# Mutating a nanobody against a Bacteroidota barstar-domain protein

Target, a barstar (barnase inhibitor) domain-containing protein from Bacteroidota: MWSDSLYYLNIFHDEELSVHHNTTELIDFLKTIPELKQTGNFTFSNSSQFSIAIDLILLYTRHLNSWNDNDTDQSKTNLIAIVCTKDNLENFERLKRIFIKIAAFVNWKLEDEHTDDGIENYIIWSPG

Starting nanobody, the first baseline: QVQLVESGGGLVQAGGSLRLSCAASGFTYPPTRMWWYRQAPGKEREWVAAIRAVDGDTWYADSVKGRFTISRDNAKNTVYLQMNSLKPEDTAVYYCNVFVLNRRIPYQHYWGQGTQVTVSA

Here is the predicted structure of the unmutated complex.
Amino acid sequence: MWSDSLYYLNIFHDEELSVHHNTTELIDFLKTIPELKQTGNFTFSNSSQFSIAIDLILLYTRHLNSWNDNDTDQSKTNLIAIVCTKDNLENFERLKRIFIKIAAFVNWKLEDEHTDDGIENYIIWSPG
Amino acid sequence: QVQLVESGGGLVQAGGSLRLSCAASGFTYPPTRMWWYRQAPGKEREWVAAIRAVDGDTWYADSVKGRFTISRDNAKNTVYLQMNSLKPEDTAVYYCNVFVLNRRIPYQHYWGQGTQVTVSA
């Protein structure tokens, strides 16, 4: 979904979602990020000390655009979906630093579903 | 079926106040975050204020900080926007939005119909 007010970002290995990470290890890593707060079993949001809205969910699914296959194996995560606020370039750079840290931990790419310039599925960062 | 109904808009002179309400019903999954957006004629829709359901934390756009307050009545499932020190630049249709993030459904944003706020000089 695209919006003038929100970024829709994804962290995944490939378009086939063929690579997964252990969900518990990923949650443990996410808990070390001071800008994030766990808000549900598979969800994280911005901490009270971080003023930019972030909503993040861990998924195990066959398709980037359809989450009907979730809950088949809660120990596996192959997609991290992120919605966050558009504000200004400085704040977007702060957001990218957070999300690149996550992408680097799982060794997956970070994608913007739809850039401000109209580019779809733009890769913001890839592991080396 | 999710329904969001905004109310409380109207005509007010600069410096005045209005309180908008958004009555929400019909959710299968609990809301994650609730928002007020606005859209002025000829402009893109922009967020104004947000509140997180789990803990009540709030965020505001710079243009409204110190003047607007978002709040929620959990018992009534209603979100409010208190708008003080209104300026002609605040003239817009104001929309309530509820965001739901859940593993069982794609991203869901639910929108109200909007309520007009007009601030005269």

The site was a stretch of target strands and loops, with polar residues (K37, S45, N46, D55) beside hydrophobic ones (L6, Y8, I57, W67, V83). All structures and binding outcomes here were computed, and none was measured experimentally. Numbering is sequential along each chain, not by an antibody scheme. Mutated residues are always the binder's, and the residues they touch are the target's.

## Design 1: R33Q, L101I, N102L

R33 in CDR1 salt-bridged target D55 and hydrogen-bonded to S45, N46 and the I54 backbone. In CDR3, L101 packed against target residues 55–57 and W67, while N102 grazed I57 and W67. The predicted outcome was a steep decline in binding. No reliable pose emerged, perhaps because glutamine lacks arginine's charge.

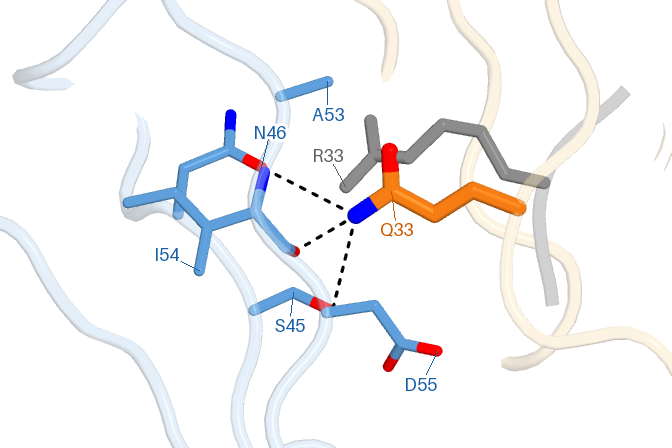
R33Q (old side chain gray, new orange) beside target S45, N46 and D55 (blue). These views use one predicted model apiece and draw its polar contacts as dashes; some don't hold up in repeat predictions, and the text doesn't count them.

## Design 2: T32Q, R103Y, R104I

T32 in CDR1 brushed target D55. Both CDR3 arginines salt-bridged D71, and R103 also lay against F42, I57 and L59. Predicted binding was greatly diminished. The model found no convincing arrangement, leaving the cause unclear.

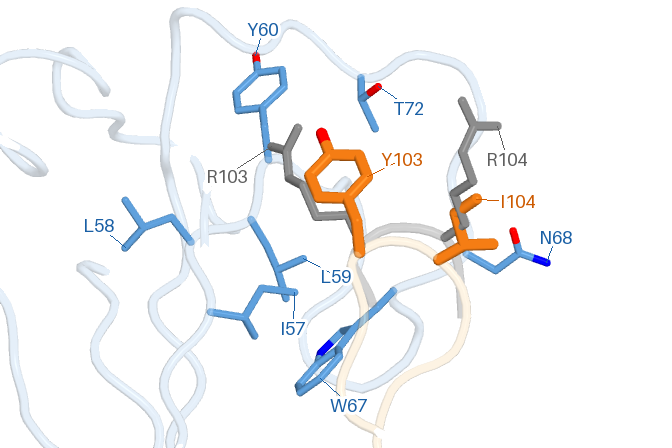
R103Y and R104I near target I57, L59 and W67.

## Design 3: D55P, I105A, Y107V

Binder D55 in CDR2 paired with K37. In CDR3, I105 grazed W67, while Y107 packed against Y8, W67, A81 and V83 and hydrogen-bonded to the I82 backbone. Predicted affinity fell sharply, with no dependable pose. Valine was probably too short to replace tyrosine, though the lost salt bridge could also have mattered.

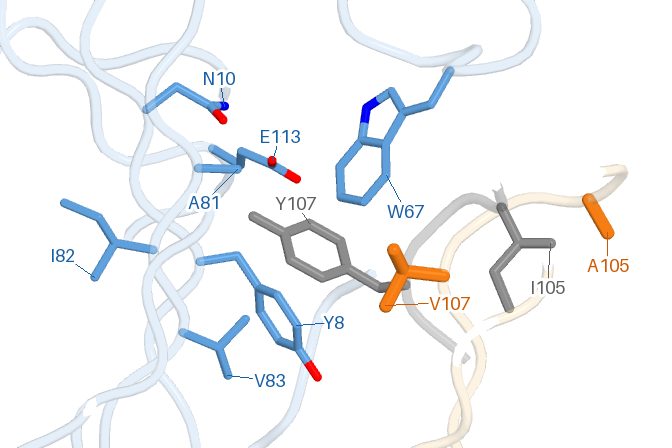
Y107V and I105A, overlaid on the baseline pose, near target Y8, W67 and V83.

## Design 4: W59N, R103F, Y107K

W59 in CDR2 rested on N46 and S51, R103 bridged to D71, and Y107 sat against Y8 and W67. With these mutations, binding was expected to be much poorer. The placement was uncertain, and removing two packed aromatic rings may have been costly.

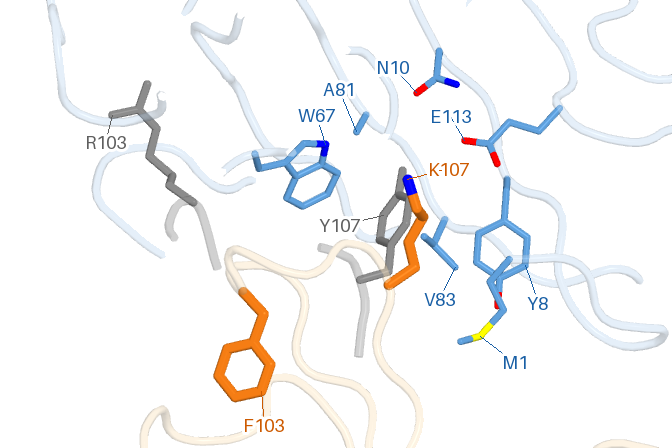
R103F and Y107K, overlaid on the baseline pose, with target Y8, W67 and E113.

## Design 5: D55R, D57S, L101I

Binder D55 paired with K37, D57 skimmed S48, and L101 packed against I57 and W67. The result was a large drop in predicted binding, without a trustworthy pose. Arginine could have repelled K37, and isoleucine's branching may have fitted badly.

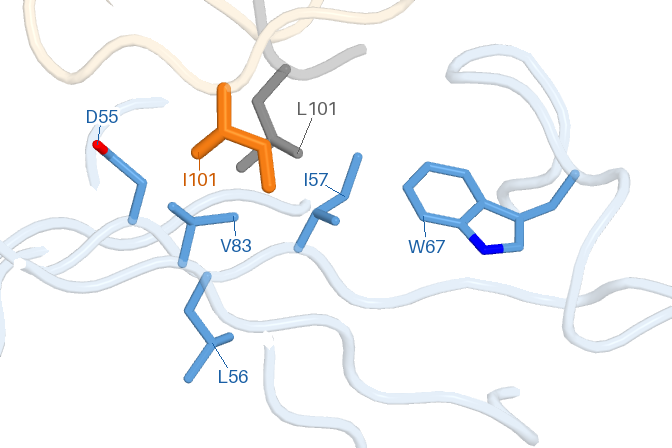
L101I beside target D55, I57 and W67.

## Design 6: L101Y, Y107D

Both original CDR3 residues packed against W67, with L101 also on I57 and Y107 on V83. Modelled binding was severely weakened, and no clear pose formed. Tyrosine may have crowded leucine's space, while aspartate would bring a charge to a largely hydrophobic patch.

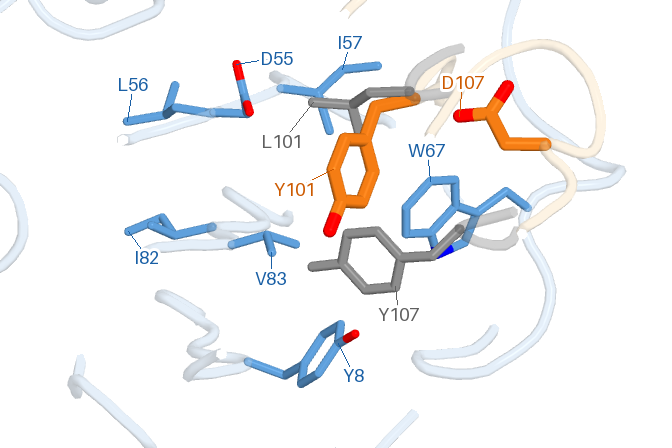
L101Y and Y107D, overlaid on the baseline pose, near target I57, W67 and V83.

## Design 7: R33H, R52Q, H109Y

R33 bridged to target D55. R52 in CDR2 hydrogen-bonded to S45 and the N46 backbone, despite the nearby positive K37, and H109 in CDR3 hydrogen-bonded to Y8. Predicted affinity decreased greatly, with no credible pose. Disturbing these polar contacts likely outweighed any relief of charge repulsion.

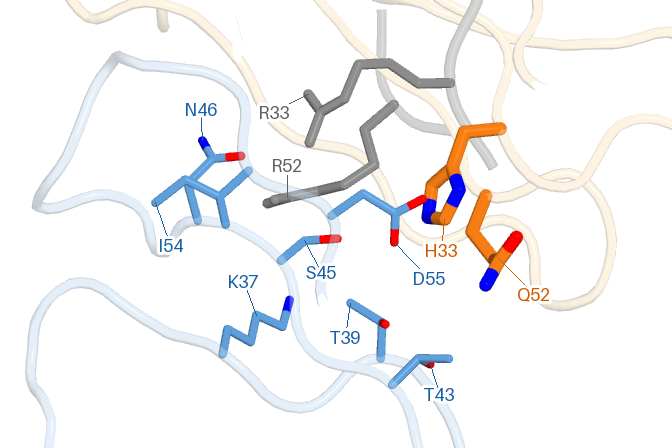
R33H and R52Q near target K37, S45, N46 and D55.

## Design 8: R33Q, Y107W

R33 held target D55 by a salt bridge, and Y107 lay among Y8, W67 and V83. Binding was expected to be poorer, so the baseline stayed. The pose shifted: Q33 kept the hydrogen bonds but met D55 without a salt bridge, and W107 only skimmed M1 and Y8. Binder L101 also lost W67, suggesting that CDR3 was less well seated.

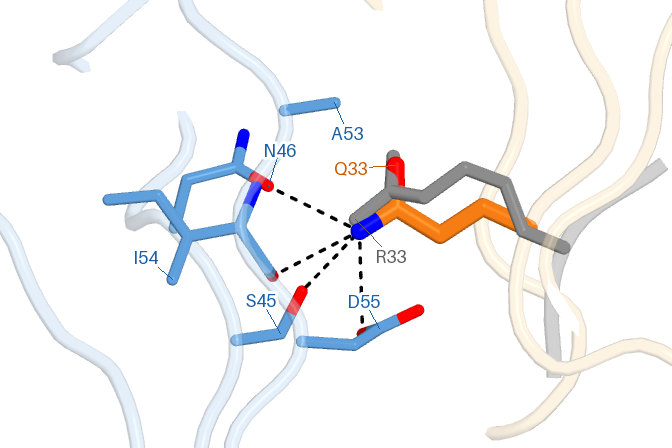
R33Q beside target S45, N46, I54 and D55.

## Design 9: F99L, R104T, Y107R

In CDR3, F99 packed against target D55 and V83, R104 salt-bridged D71, and Y107 contacted Y8, W67, V83 and the I82 backbone. The predicted outcome was an improvement, and this became the baseline.

L99 kept phenylalanine's partners, while T104 gave up the salt bridge. R107 retained most of tyrosine's contacts, adding hydrogen bonds to N10 and the L9 backbone and a salt bridge to E113. Arginine's long stem and branched, charged tip plausibly suited this mixed surface, though its contribution was not isolated. Lysine, tried in design 4 with different partners, offers fewer ways to hydrogen-bond.

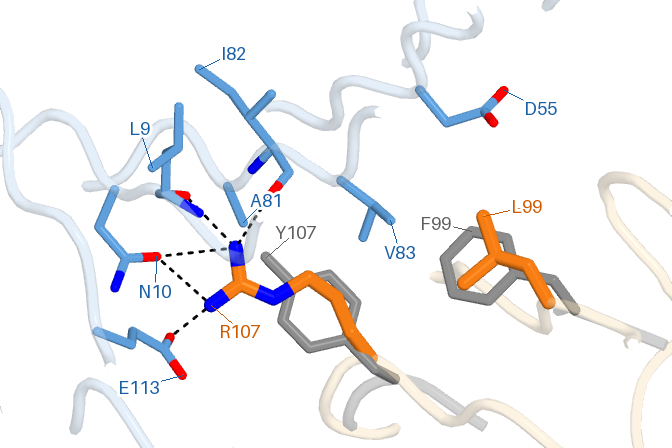
Y107R and F99L with target N10, D55, V83 and E113.

## Design 10: T32N, R33L, W59P

T32 grazed target D55 and R33 salt-bridged it. W59 packed against N46 and S51 and hydrogen-bonded to the S48 and F50 backbone. Predicted binding was heavily diminished, and the pose was unresolved. Neither leucine nor proline could have supplied those polar side-chain contacts.

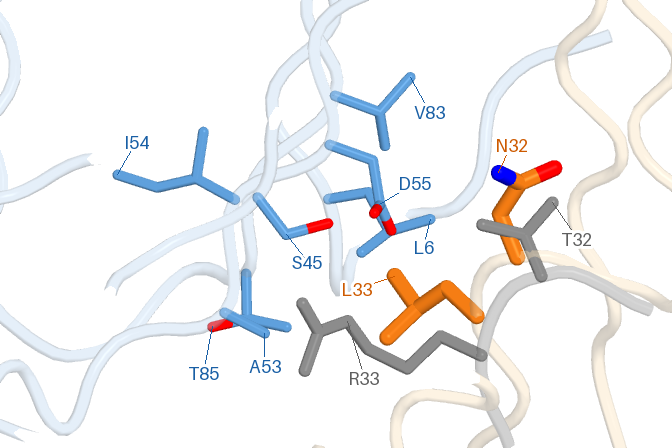
R33L and T32N near target A53, I54 and D55.

## Design 11: W35F, I105T, P106Y

W35 packed against L6 and A53, while I105 and P106 lightly touched W67. Computed affinity dropped sharply. F35 only grazed A53 and T85, and T105 still brushed W67. Y106 gained packing on L59, T61 and W67, but binder L99 lost V83 and L101 lost W67. The smaller ring at 35 or the added bulk at 106 may have unsettled the fit.

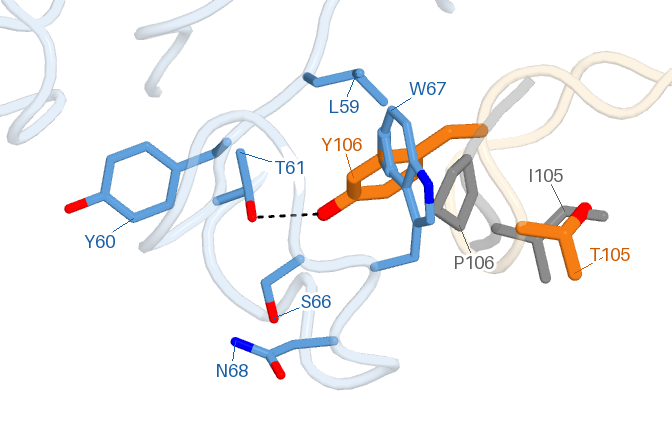
P106Y and I105T near target L59, T61 and W67, with the old binder overlaid on the new pose.

## Design 12: T32V, R52Y, R103F

T32 skimmed target D55. R52 lay on T39 and S45, and R103 on F42, I57 and L59, each also hydrogen-bonding to target backbone. Binding was expected to be far poorer, with no reliable pose. Rigid rings may have fitted badly where flexible arginines had been.

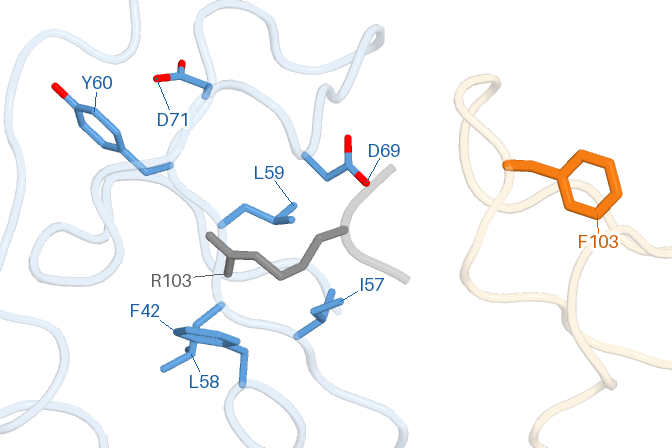
R103F, overlaid on the baseline pose, near target F42, I57 and L59.

## Design 13: G56D, P106G, H109N

G56 in CDR2 had no consistent contact, and P106 brushed N65, S66 and W67. H109 packed against L6, Y8 and V83 and hydrogen-bonded to Y8. Predicted binding improved, and all three mutations were carried forward.

D56 made no lasting contact, G106 grazed I57, L59 and W67, and N109 kept L6 and Y8. Binder R45 in the framework gained a salt bridge to D4, though L101 lost W67. Glycine may have let CDR3 relax, but the contacts did not clearly explain the gain.

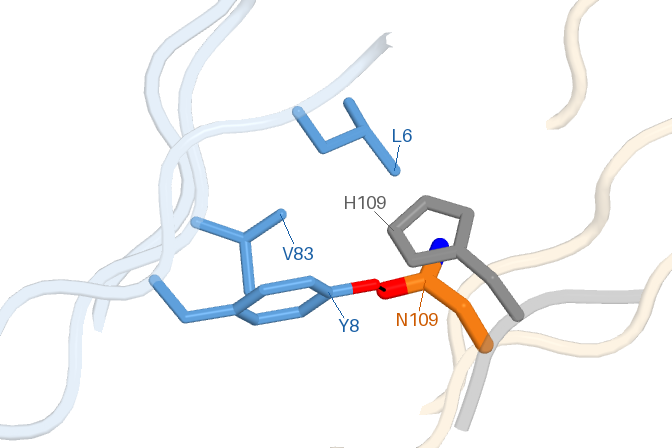
H109N beside target L6, Y8 and V83.

## Design 14: R33H, T104S, N109K

R33 bridged to target D55, T104 brushed W67 and N68, and N109 contacted L6 and Y8. Modelled binding was greatly reduced. H33 hydrogen-bonded to D55 but lost the salt bridge, N46 and the I54 backbone. K109 kept only packing on Y8, and S104 stayed peripheral. Histidine, shorter and mostly neutral, was probably a poor substitute for arginine.

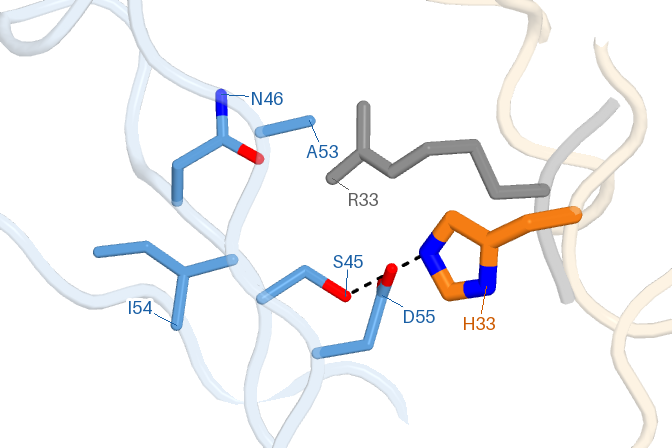
R33H near target N46, I54 and D55.

## Design 15: D57S, L99P

Binder D57 hydrogen-bonded to S48, and L99 packed against target D55 and V83. Predicted affinity fell steeply, and no convincing pose remained. Proline may have distorted the base of CDR3, although a share for D57S could not be excluded.

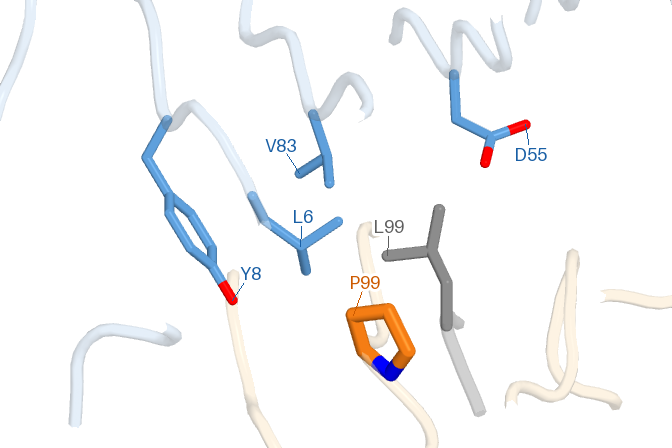
L99P near target D55 and V83.

## Design 16: V100I, R103P

In CDR3, V100 had no consistent contact, while R103 packed against F42 and hydrogen-bonded to the L58 backbone. Binding was expected to be better, and both mutations were kept.

I100 also lacked a steady contact, and P103 packed against I57. Binder W59 gained contacts with S48, while N109 lost its Y8 hydrogen bond. R103 had already lost its D71 salt bridge, so a compact, loop-stiffening proline may have cost little. V100I could also have contributed.

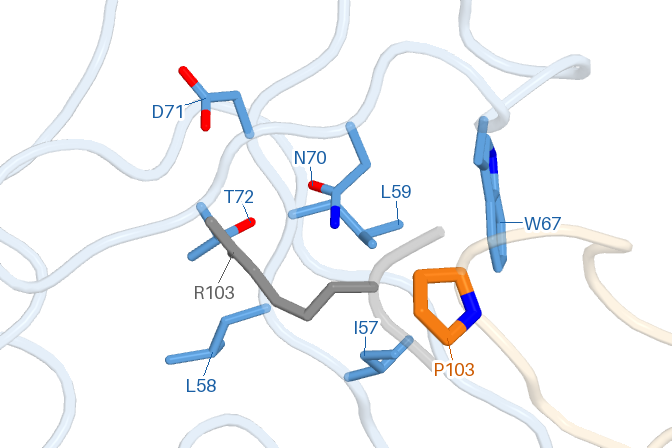
R103P near target I57, L58 and L59.

## What this target wants

Design 16 was best overall, with a confidently modelled interface and far better predicted binding than the start. It carried G56D, F99L, V100I, R103P, R104T, P106G, Y107R and H109N.

Final sequence: QVQLVESGGGLVQAGGSLRLSCAASGFTYPPTRMWWYRQAPGKEREWVAAIRAVDDDTWYADSVKGRFTISRDNAKNTVYLQMNSLKPEDTAVYYCNVLILNPTIGRQNYWGQGTQVTVSA

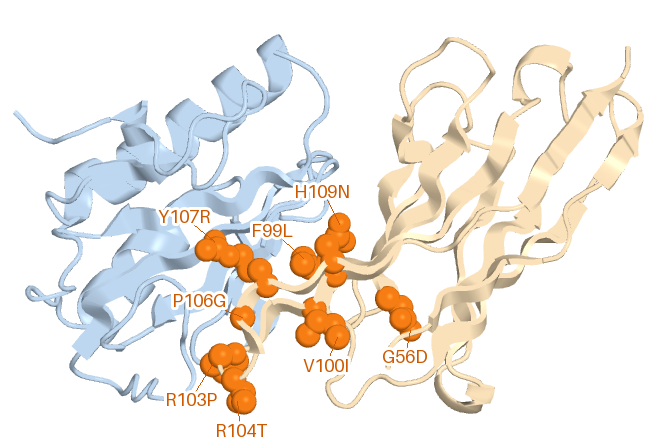
The final complex, with the target pale blue, the binder pale orange and mutated side chains as orange spheres.

Mutations always came in groups, so these preferences are inferences. The predictions favor two arginines on the binder: R33 against target D55, N46 and the I54 backbone, and R107 reaching past Y8, W67 and V83 to N10 and E113. Between them, they favor leucines at 99 and 101, covering V83 and I57. Supporting contacts came from binder W35 on L6, W59 on the S48 loop, R52 on S45, D55 opposite K37, and a small polar N109 near S3 and S5.

The predictions favor compact residues at 103 and 106, and the starting salt bridges to D71 appeared dispensable. They argue against replacing R33, R52, W59 or L101, or putting aromatic rings at 103 or proline at 99, since every design that did so fared worse.